# Antibody Fv variants against a Corynebacterium HTH ArsR-type domain-containing protein

Target sequence: MTTVQLAFNNSAAASVIAALDSPLRISIITRLAERDHYVHELVKATGKSQPLISQHLRVLKQAGIVSSERNGREVTYSLVAPEVLTLLEDAAKIAS

Starting design: VH: QVQLVQSGAEVKKPGSSVKVSCKASGGTFTRYAMHWVRQAPGQGLEWIGMIDPNVGRTNYNQKFKGRATITADKSTSTAYMELSSLRSEDTAVYYCARYVYGSPSYSWYWGQGTLVTVSS VL: QIQLTQSPSSLSASVGDRVTITCSASSSVSTIYWYQQKPGKAPKAWIYLTSKLQSGVPSRFSGSGSGTDYTLTISSLQPEDFATYYCQQMYYGRLTFGGGTKVEIK

Here is the predicted structure of the unmutated complex.
């Protein structure tokens, strides 16, 4: 096991961490980890409004965690940085 | 306790079709995608395709597009993979698989496999 | 489509040896999953998210890597580690597997 040097971009790391600082965004990430979703599927699953879900998806997309693809009239969201799941699992361990 | 139970072994003639089933339990059927993977004798793992049972969205490996059809029945929590125009090289064990968060971690769950033998 | 190339395709080693299996991707991937498969059995989830051990996997196993290059390491090979190991990635719901590495114990 090699110890990693502290050679990372503070601003980039902070932007990812900020995107994870929301229980709703975490629940969106966990669903996308299992499969891609249409926006309306996330709306139904979370019980939140579509404008609110779309707003949170934009935050995740701007942080590089999710991506979208248009399929006809639907927009599909995918988890493109699944390594954030490692951060979430480790954060949960720290909190316990 | 995600569990995937597949239909039994089949022997088929070239040119025919086979339909393998995969019954899921221990979770919400429509929450997770169902993948199909095969393994020919002595060979590696080959992805066939997947279905999202909630909306019926499918993706296929280009190699199998036109021959493979993946479907799902929400009422029975069962996914199906049908392969048409069978050839001897389609002889393989066919698996279903799902990626699931099962606290504390994510895991891939696999069915027991279904041997499909294609011979004249 | 992303291709995964495993190396070596097979190896034979003694109990107690350190074994390293590589998985190289044709383009950068975010993470890799590893499976252990014994003859006649379905693949068994072994390592997820590149480096996390599935429950029940002995601590002698480890995974590492990033970008295009990933490894599975067994620090001290045991007789029960005889199996074929596969790497896998998932991207936009599509799966790709490495060709497998068969590990035989001398």
């Amino acid at each position: 096991m090699t110890t990693v040097q502290l050679a990372f971009n503070n601003s980039a790391a902070a932007s990812v961490i900020a995107a994870l600082d929301s229980p709703l965004r975490i629940s969106i990430i966990t669903r996308l980890a299992e499969r891609d979703h249409y926006v309306h599927e996330l709306v139904k699953a979370t019980g939140k409004s579509q404008p609110l879900i779309s707003q949170h998806l934009r935050v995740l997309k701007q942080a590089g965690i999710v991506s979208s693809e248009r399929n006809g009239r639907e927009v599909t969201y995918s988890l493109v940085a699944p390594e954030v799941l490692t951060l979430l699992e480790d954060a949960a361990k720290i909190a316990s | 306790q995600v569990q995937l139970v597949q239909s039994g072994a089949e022997v088929k003639k070239p040119g025919s079709s086979v339909k393998v089933s995969c019954k899921a339990s221990g979770g919400t059927f429509t929450r997770y995608a169902m993948h199909w993977v095969r393994q020919a004798p002595g060979q590696g793992l080959e992805w066939i395709g997947m279905i999202d049972p909630n909306v019926g969205r499918t993706n296929y490996n280009q190699k199998f597009k036109g021959r493979a059809t993946i479907t799902a029945d929400k009422s029975t929590s069962t996914a199906y993979m049908e392969l048409s125009s069978l050839r001897s090289e389609d002889t393989a064990v066919y698996y279903c698989a799902r990626y699931v968060y099962g606290s504390p971690s994510y895991s891939w769950y696999w069915g027991q496999g279904t041997l499909v033998t294609v011979s004249s | 489509q992303i291709q995964l190339t495993q190396s070596p395709s097979s190896l034979s080693a003694s109990v107690g040896d350190r074994v390293t299996i590589t998985c190289s991707a044709s383009s950068s991937v975010s993470t890799i999953y590893w499976y252990q498969q014994k003859p006649g059995k379905a693949p068994k989830a072994w390592i997820y998210l590149t480096s996390k051990l599935q429950s029940g996997v002995p601590s002698r196993f480890s995974g590492s890597g990033s970008g295009t290059d990933y490894t599975l390491t067994i620090s001290s090979l045991q007789p029960e580690d005889f199996a074929t190991y596969y790497c896998q990635q998932m991207y936009y719901g599509r799966l790709t597997f490495g060709g497998g590495t068969k590990v035989e114990i001398k």

The site combines an acidic patch (Glu34, Glu89, Asp90), a loop bearing Arg35, Asp36 and Tyr38, the neighbouring helix residues Glu41 and Lys44, and nonpolar surface at Val80, Pro82 and Leu85.

Binder residues are marked HC (heavy chain) or LC (light chain), and unmarked residues belong to the target. Numbering is sequential along each chain. All structures and outcomes are computed, with no experiment behind them.

## HC Glu54, LC Gly30

With glutamate in place of HC Asn54 and glycine in place of LC Ser30, the binder is expected to outbind the starting design. Hydrogen bonds to Glu41 and the Val80 backbone disappear, while HC Glu54 grazes Lys44 and HC Arg57 gains a salt bridge to Asp36. Neither change can be credited alone, and both carry forward.

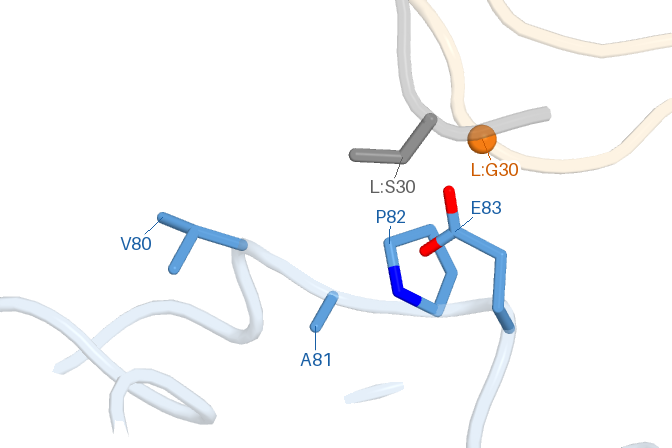
Glycine in place of LC Ser30 near Val80 and Pro82, with the old side chain gray, the new residue orange and the target blue. Here and below, any dashes link polar atoms that lie close in one sampled model; the text counts only contacts that most of the models share.

## HC Ala101

According to the prediction, alanine in place of HC Tyr101 binds better than the best design so far. Alanine still rests against Thr30 and Glu34 and hydrogen-bonds to Glu34 through its backbone, while HC Arg31 gains a salt bridge to Glu34. Removing the ring may let the neighbouring loops settle. The change is kept.

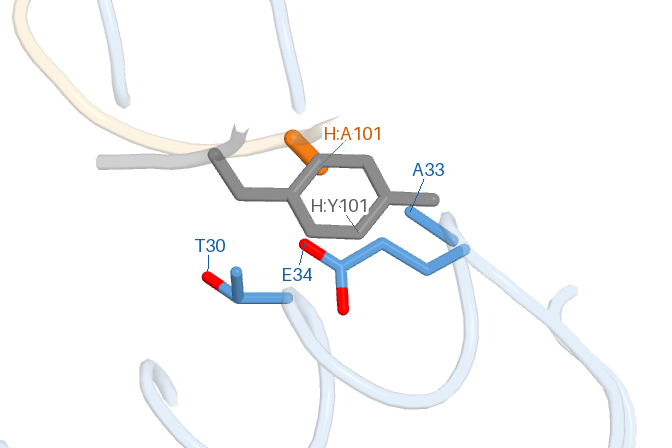
Alanine in place of HC Tyr101, beside Thr30, Ala33 and Glu34.

## HC Val32, HC Glu52, HC Arg99, LC Thr49

Valine in place of HC Tyr32, glutamate in place of HC Asp52, arginine in place of HC Tyr99 and threonine in place of LC Leu49 make a predicted poorer binder. HC Glu52 preserves the salt bridge to Arg35, but the binder shifts, losing two backbone hydrogen bonds to that residue and the leucine's contact with Leu85.

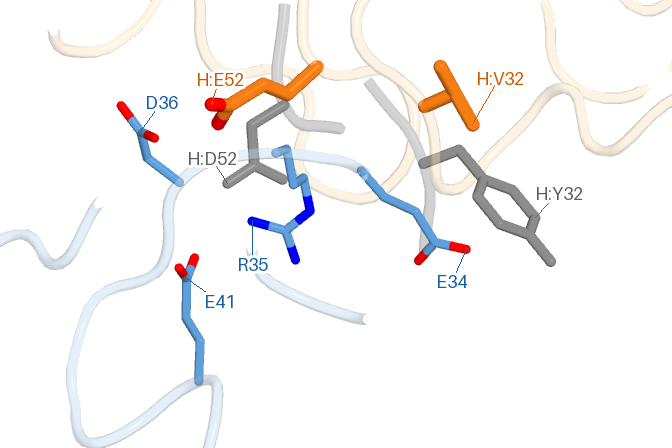
Glutamate in place of HC Asp52 and valine in place of HC Tyr32, near Glu34 and Arg35.

## HC Tyr101, LC Ser31

Modelling puts tyrosine in place of HC Ala101, with serine in place of LC Thr31, below the best design so far. The tyrosine reaches Leu85 and hydrogen-bonds to Glu89, and the serine still meets Pro82. However, HC Tyr106 leaves Leu85 and HC Tyr99 leaves Glu34, so the added ring may compete with its neighbours.

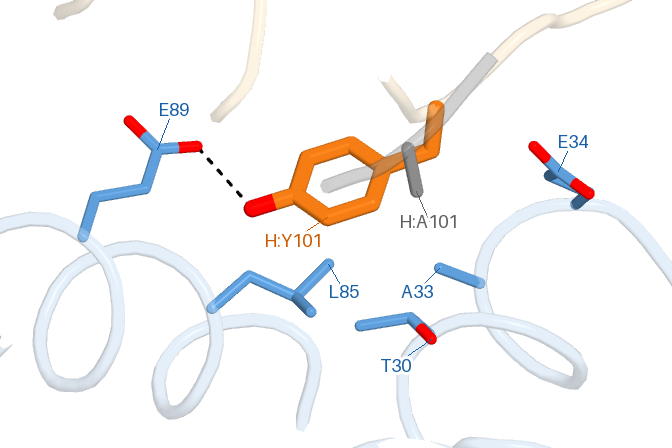
Tyrosine in place of HC Ala101, with Glu34, Leu85 and Glu89.

## HC Trp31, LC Gln30

Tryptophan in place of HC Arg31 and glutamine in place of LC Gly30: a far poorer binder in the prediction. The variant cannot be placed reliably, so its contacts are unknown. Tryptophan cannot reproduce the arginine's salt bridge to Glu34, and glutamine adds bulk near Pro82. Either could matter.

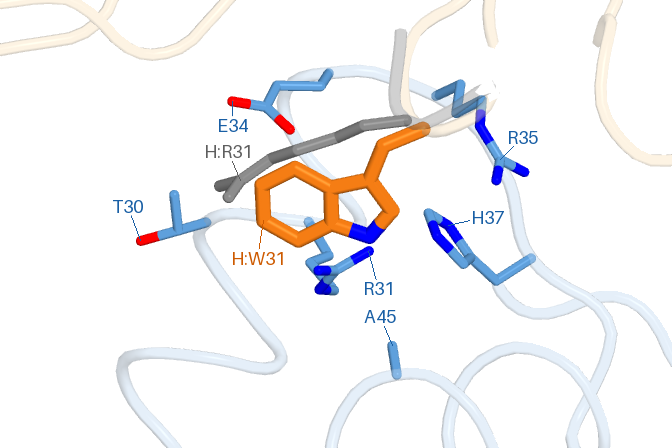
Tryptophan in place of HC Arg31, overlaid on the earlier pose near the target's Arg31, Glu34 and Arg35.

## HC Ser31, HC Phe32, HC Val104, LC Phe92

Serine in place of HC Arg31, phenylalanine in place of both HC Tyr32 and LC Tyr92, and valine in place of HC Pro104 together lose on predicted binding. Serine gives up the Glu34 salt bridge, and LC Phe92 lacks the hydroxyl that bonded to Ser67. These polar losses are plausible causes, since HC Phe32 still lies against Glu34 and the proline only brushed Glu89.

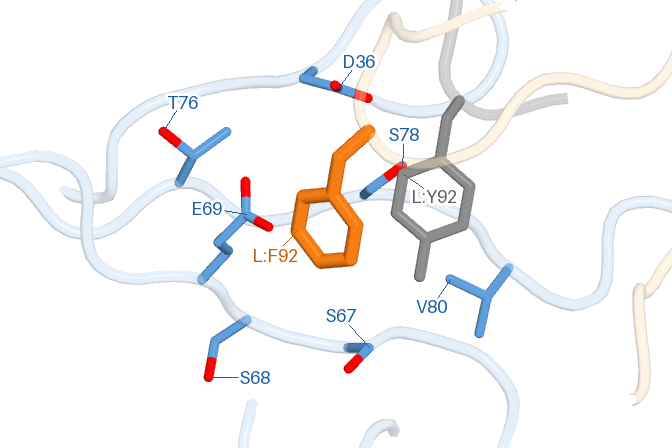
Phenylalanine in place of LC Tyr92, among Ser67, Glu69, Thr76 and Ser78.

## HC Ser31, HC Thr101, LC Tyr49, LC Asn92

With serine in place of HC Arg31, threonine in place of HC Ala101, tyrosine in place of LC Leu49 and asparagine in place of LC Tyr92, the binder is expected to fall far behind. Both HC positions lose their hold on Glu34. LC Tyr49 stays on Leu85, but the small LC Asn92 meets Asp36 instead of spanning Ser67, Ser78 and Val80.

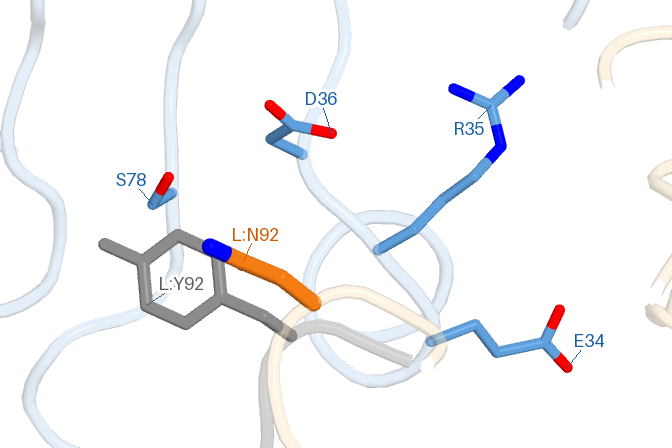
Asparagine in place of LC Tyr92 near Asp36 and Ser78, with the old binder overlaid on the new pose.

## HC Tyr101, HC Ser102, HC Arg106, LC Arg52

This variant has tyrosine in place of HC Ala101, serine in place of HC Gly102, and arginine in place of both HC Tyr106 and LC Lys52. According to the prediction, it binds better than the best design so far.

Where glycine only skimmed Thr30, HC Ser102 hydrogen-bonds to Glu34 through both backbone and side chain. HC Arg106 trades packing against Leu85 and Glu89 for a salt bridge to Glu89, and HC Tyr101 reaches both residues. LC Arg52 retains the lysine's salt bridges to Glu89 and Asp90 and adds a hydrogen bond to the Thr86 backbone. Extra donors and positive charge plausibly suit this acidic patch. All four changes carry forward.

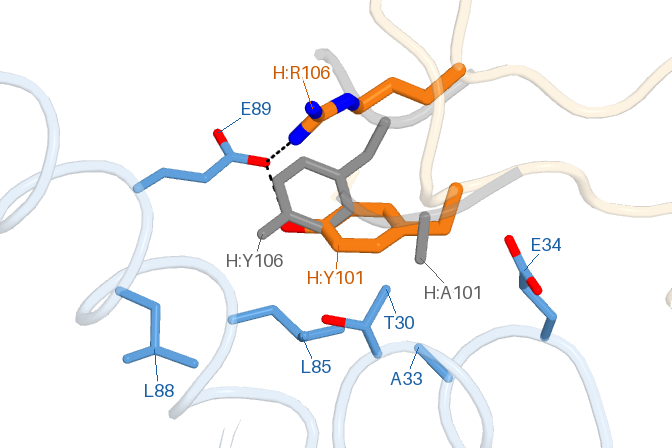
Tyrosine in place of HC Ala101 and arginine in place of HC Tyr106, near Glu34, Leu85 and Glu89.

## HC Ala101, HC Tyr106

Alanine in place of HC Tyr101 with tyrosine in place of HC Arg106 is predicted to be about neutral. Their polar links to Glu89 go, but HC Tyr106 lies against Leu85 and Glu89, and LC Tyr48 hydrogen-bonds to Glu89. Since undoing this pair costs little, the previous gain probably comes from HC Ser102, LC Arg52 or both. The best design so far keeps HC Tyr101 and HC Arg106.

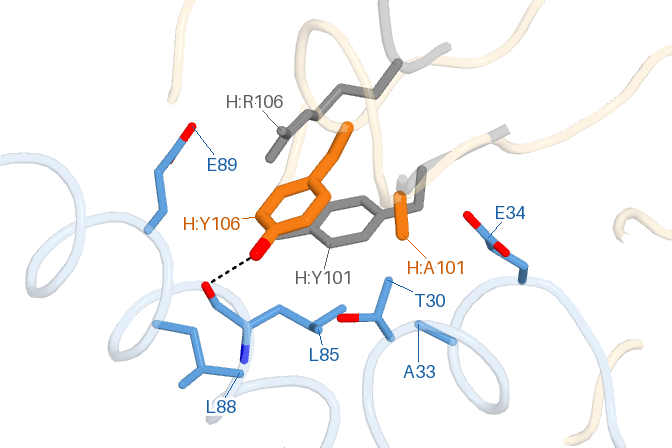
Alanine in place of HC Tyr101 and tyrosine in place of HC Arg106, near Glu34, Leu85 and Glu89.

## HC Ser31, HC Thr55, HC Pro99, LC Asn92

Serine in place of HC Arg31, threonine in place of HC Val55, proline in place of HC Tyr99 and asparagine in place of LC Tyr92 put modelled binding far below the best design so far. The Glu34 salt bridge, the valine's packing against Tyr38 and the Ser67 hydrogen bond all vanish, and proline meets Glu34 instead of Ala33. These effects cannot be separated.

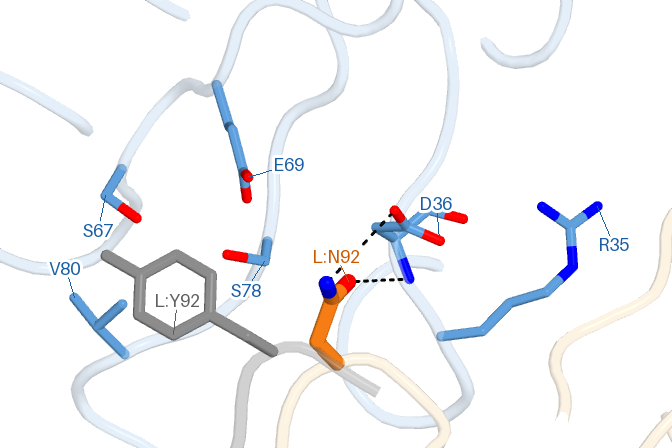
Asparagine in place of LC Tyr92, with Asp36, Ser67, Ser78 and Val80.

## LC Phe31

Phenylalanine in place of LC Thr31: a predicted poorer binder. The ring keeps the contact with Pro82 and adds Leu85, while LC Arg52 loses its bond to the Thr86 backbone. The bulk may disturb that neighbour, though the contacts offer only a partial explanation.

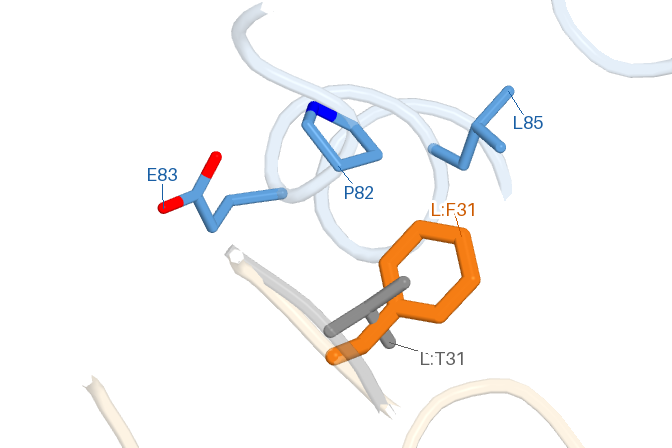
Phenylalanine in place of LC Thr31, beside Pro82, Glu83 and Leu85.

## HC Gly32, HC Tyr52, LC Met48, LC Asp91

Glycine in place of HC Tyr32, tyrosine in place of HC Asp52, methionine in place of LC Tyr48 and aspartate in place of LC Tyr91 lose heavily on predicted binding. No dependable arrangement of the complex emerges. Removing the charge partner of Arg35 and the rings covering Glu34 and Val80 may all contribute.

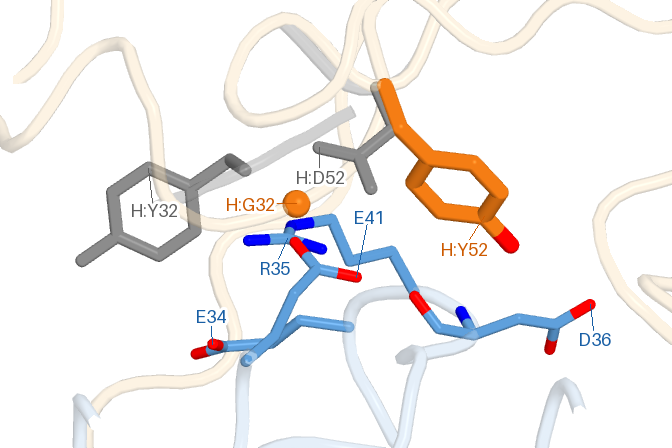
Tyrosine in place of HC Asp52 and glycine in place of HC Tyr32, overlaid on the earlier pose near Glu34 and Arg35.

## HC Leu57

With leucine in place of HC Arg57, the binder is expected to fall far short of the best design so far. Arginine pairs with Glu41, hydrogen-bonds to the Asp36 backbone and lies against Tyr38. With leucine, the binder's position becomes uncertain. This single change suggests that nonpolar bulk cannot replace those polar links.

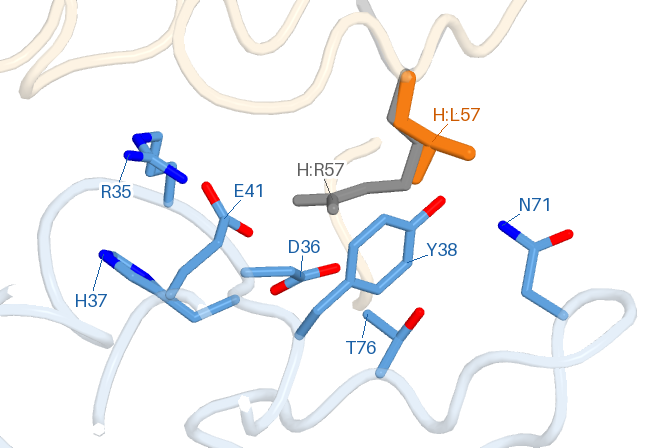
Leucine in place of HC Arg57, overlaid on the earlier pose near Asp36, Tyr38 and Glu41.

## HC Ala55, LC Glu90

According to the prediction, the variant with alanine in place of HC Val55 and glutamate in place of LC Met90 binds far worse. Its placement is too uncertain to assign contacts. Alanine offers less surface to Tyr38 and Glu41, and the new glutamate could repel nearby Glu34.

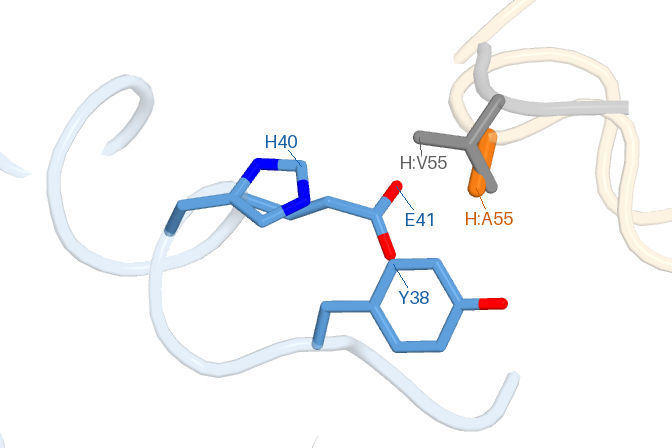
Alanine in place of HC Val55, overlaid on the earlier pose near Tyr38, His40 and Glu41.

## HC Tyr57, LC Asn31

Tyrosine in place of HC Arg57 and asparagine in place of LC Thr31 make a much weaker binder in the model. Tyrosine rests on Arg35 without the arginine's links to Asp36 and Glu41, and asparagine only grazes Pro82. The binder shifts, and HC Arg31 loses its Glu34 salt bridge. This fits a need for HC Arg57, though the LC change may contribute.

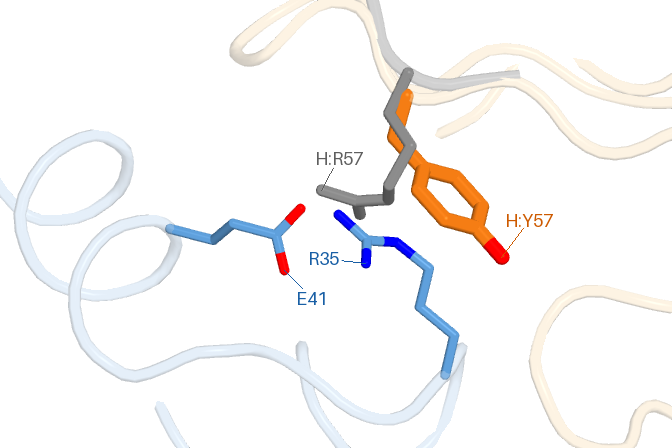
Tyrosine in place of HC Arg57 near Arg35 and Glu41, with the old binder overlaid on the new pose.

## The final design and what the target favors

Best design overall: VH: QVQLVQSGAEVKKPGSSVKVSCKASGGTFTRYAMHWVRQAPGQGLEWIGMIDPEVGRTNYNQKFKGRATITADKSTSTAYMELSSLRSEDTAVYYCARYVYSSPSRSWYWGQGTLVTVSS VL: QIQLTQSPSSLSASVGDRVTITCSASSSVGTIYWYQQKPGKAPKAWIYLTSRLQSGVPSRFSGSGSGTDYTLTISSLQPEDFATYYCQQMYYGRLTFGGGTKVEIK

It differs from the start at HC Glu54, HC Ser102, HC Arg106, LC Gly30 and LC Arg52. Its predicted binding is far better, and its interface is modelled with confidence.

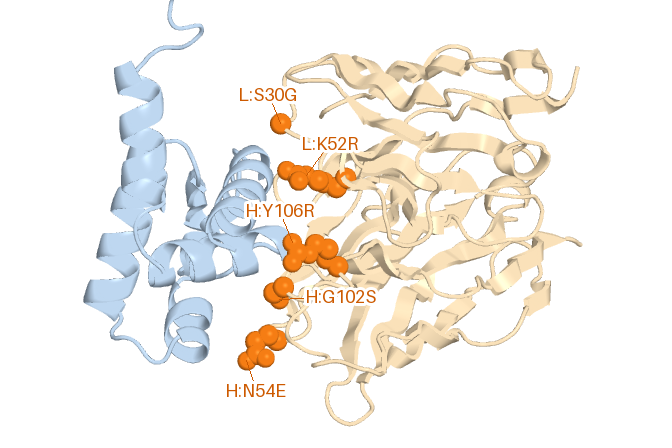
The final complex, with the target pale blue, the binder pale orange and side chains that differ from the start as orange spheres.

The predictions favor matched charges around the Arg35 loop. The clearest case is HC Arg57, which engages Asp36, Tyr38 and Glu41. Combined changes also support HC Arg31 against Glu34 and HC Asp52 against Arg35, while HC Glu54 pairs with Lys44. On the acidic patch, the favored side chains are hydrogen-bond donors and cations: HC Ser102 at Glu34, and LC Arg52 at Glu89 and Asp90. HC positions 101 and 106 do about equally well with tyrosine and arginine or with alanine and tyrosine.

For packing, the predictions favor keeping HC Val55 on Tyr38, compact LC Thr31 on Pro82, and the rings of HC Tyr32, HC Tyr99, LC Tyr91 and LC Tyr92, the last with its hydroxyl at Ser67. Of these, only LC Thr31 is tested alone. The changes to avoid are removing the charged anchors, adding a bulky ring at LC position 31 and, less certainly, placing an acid beside Glu34.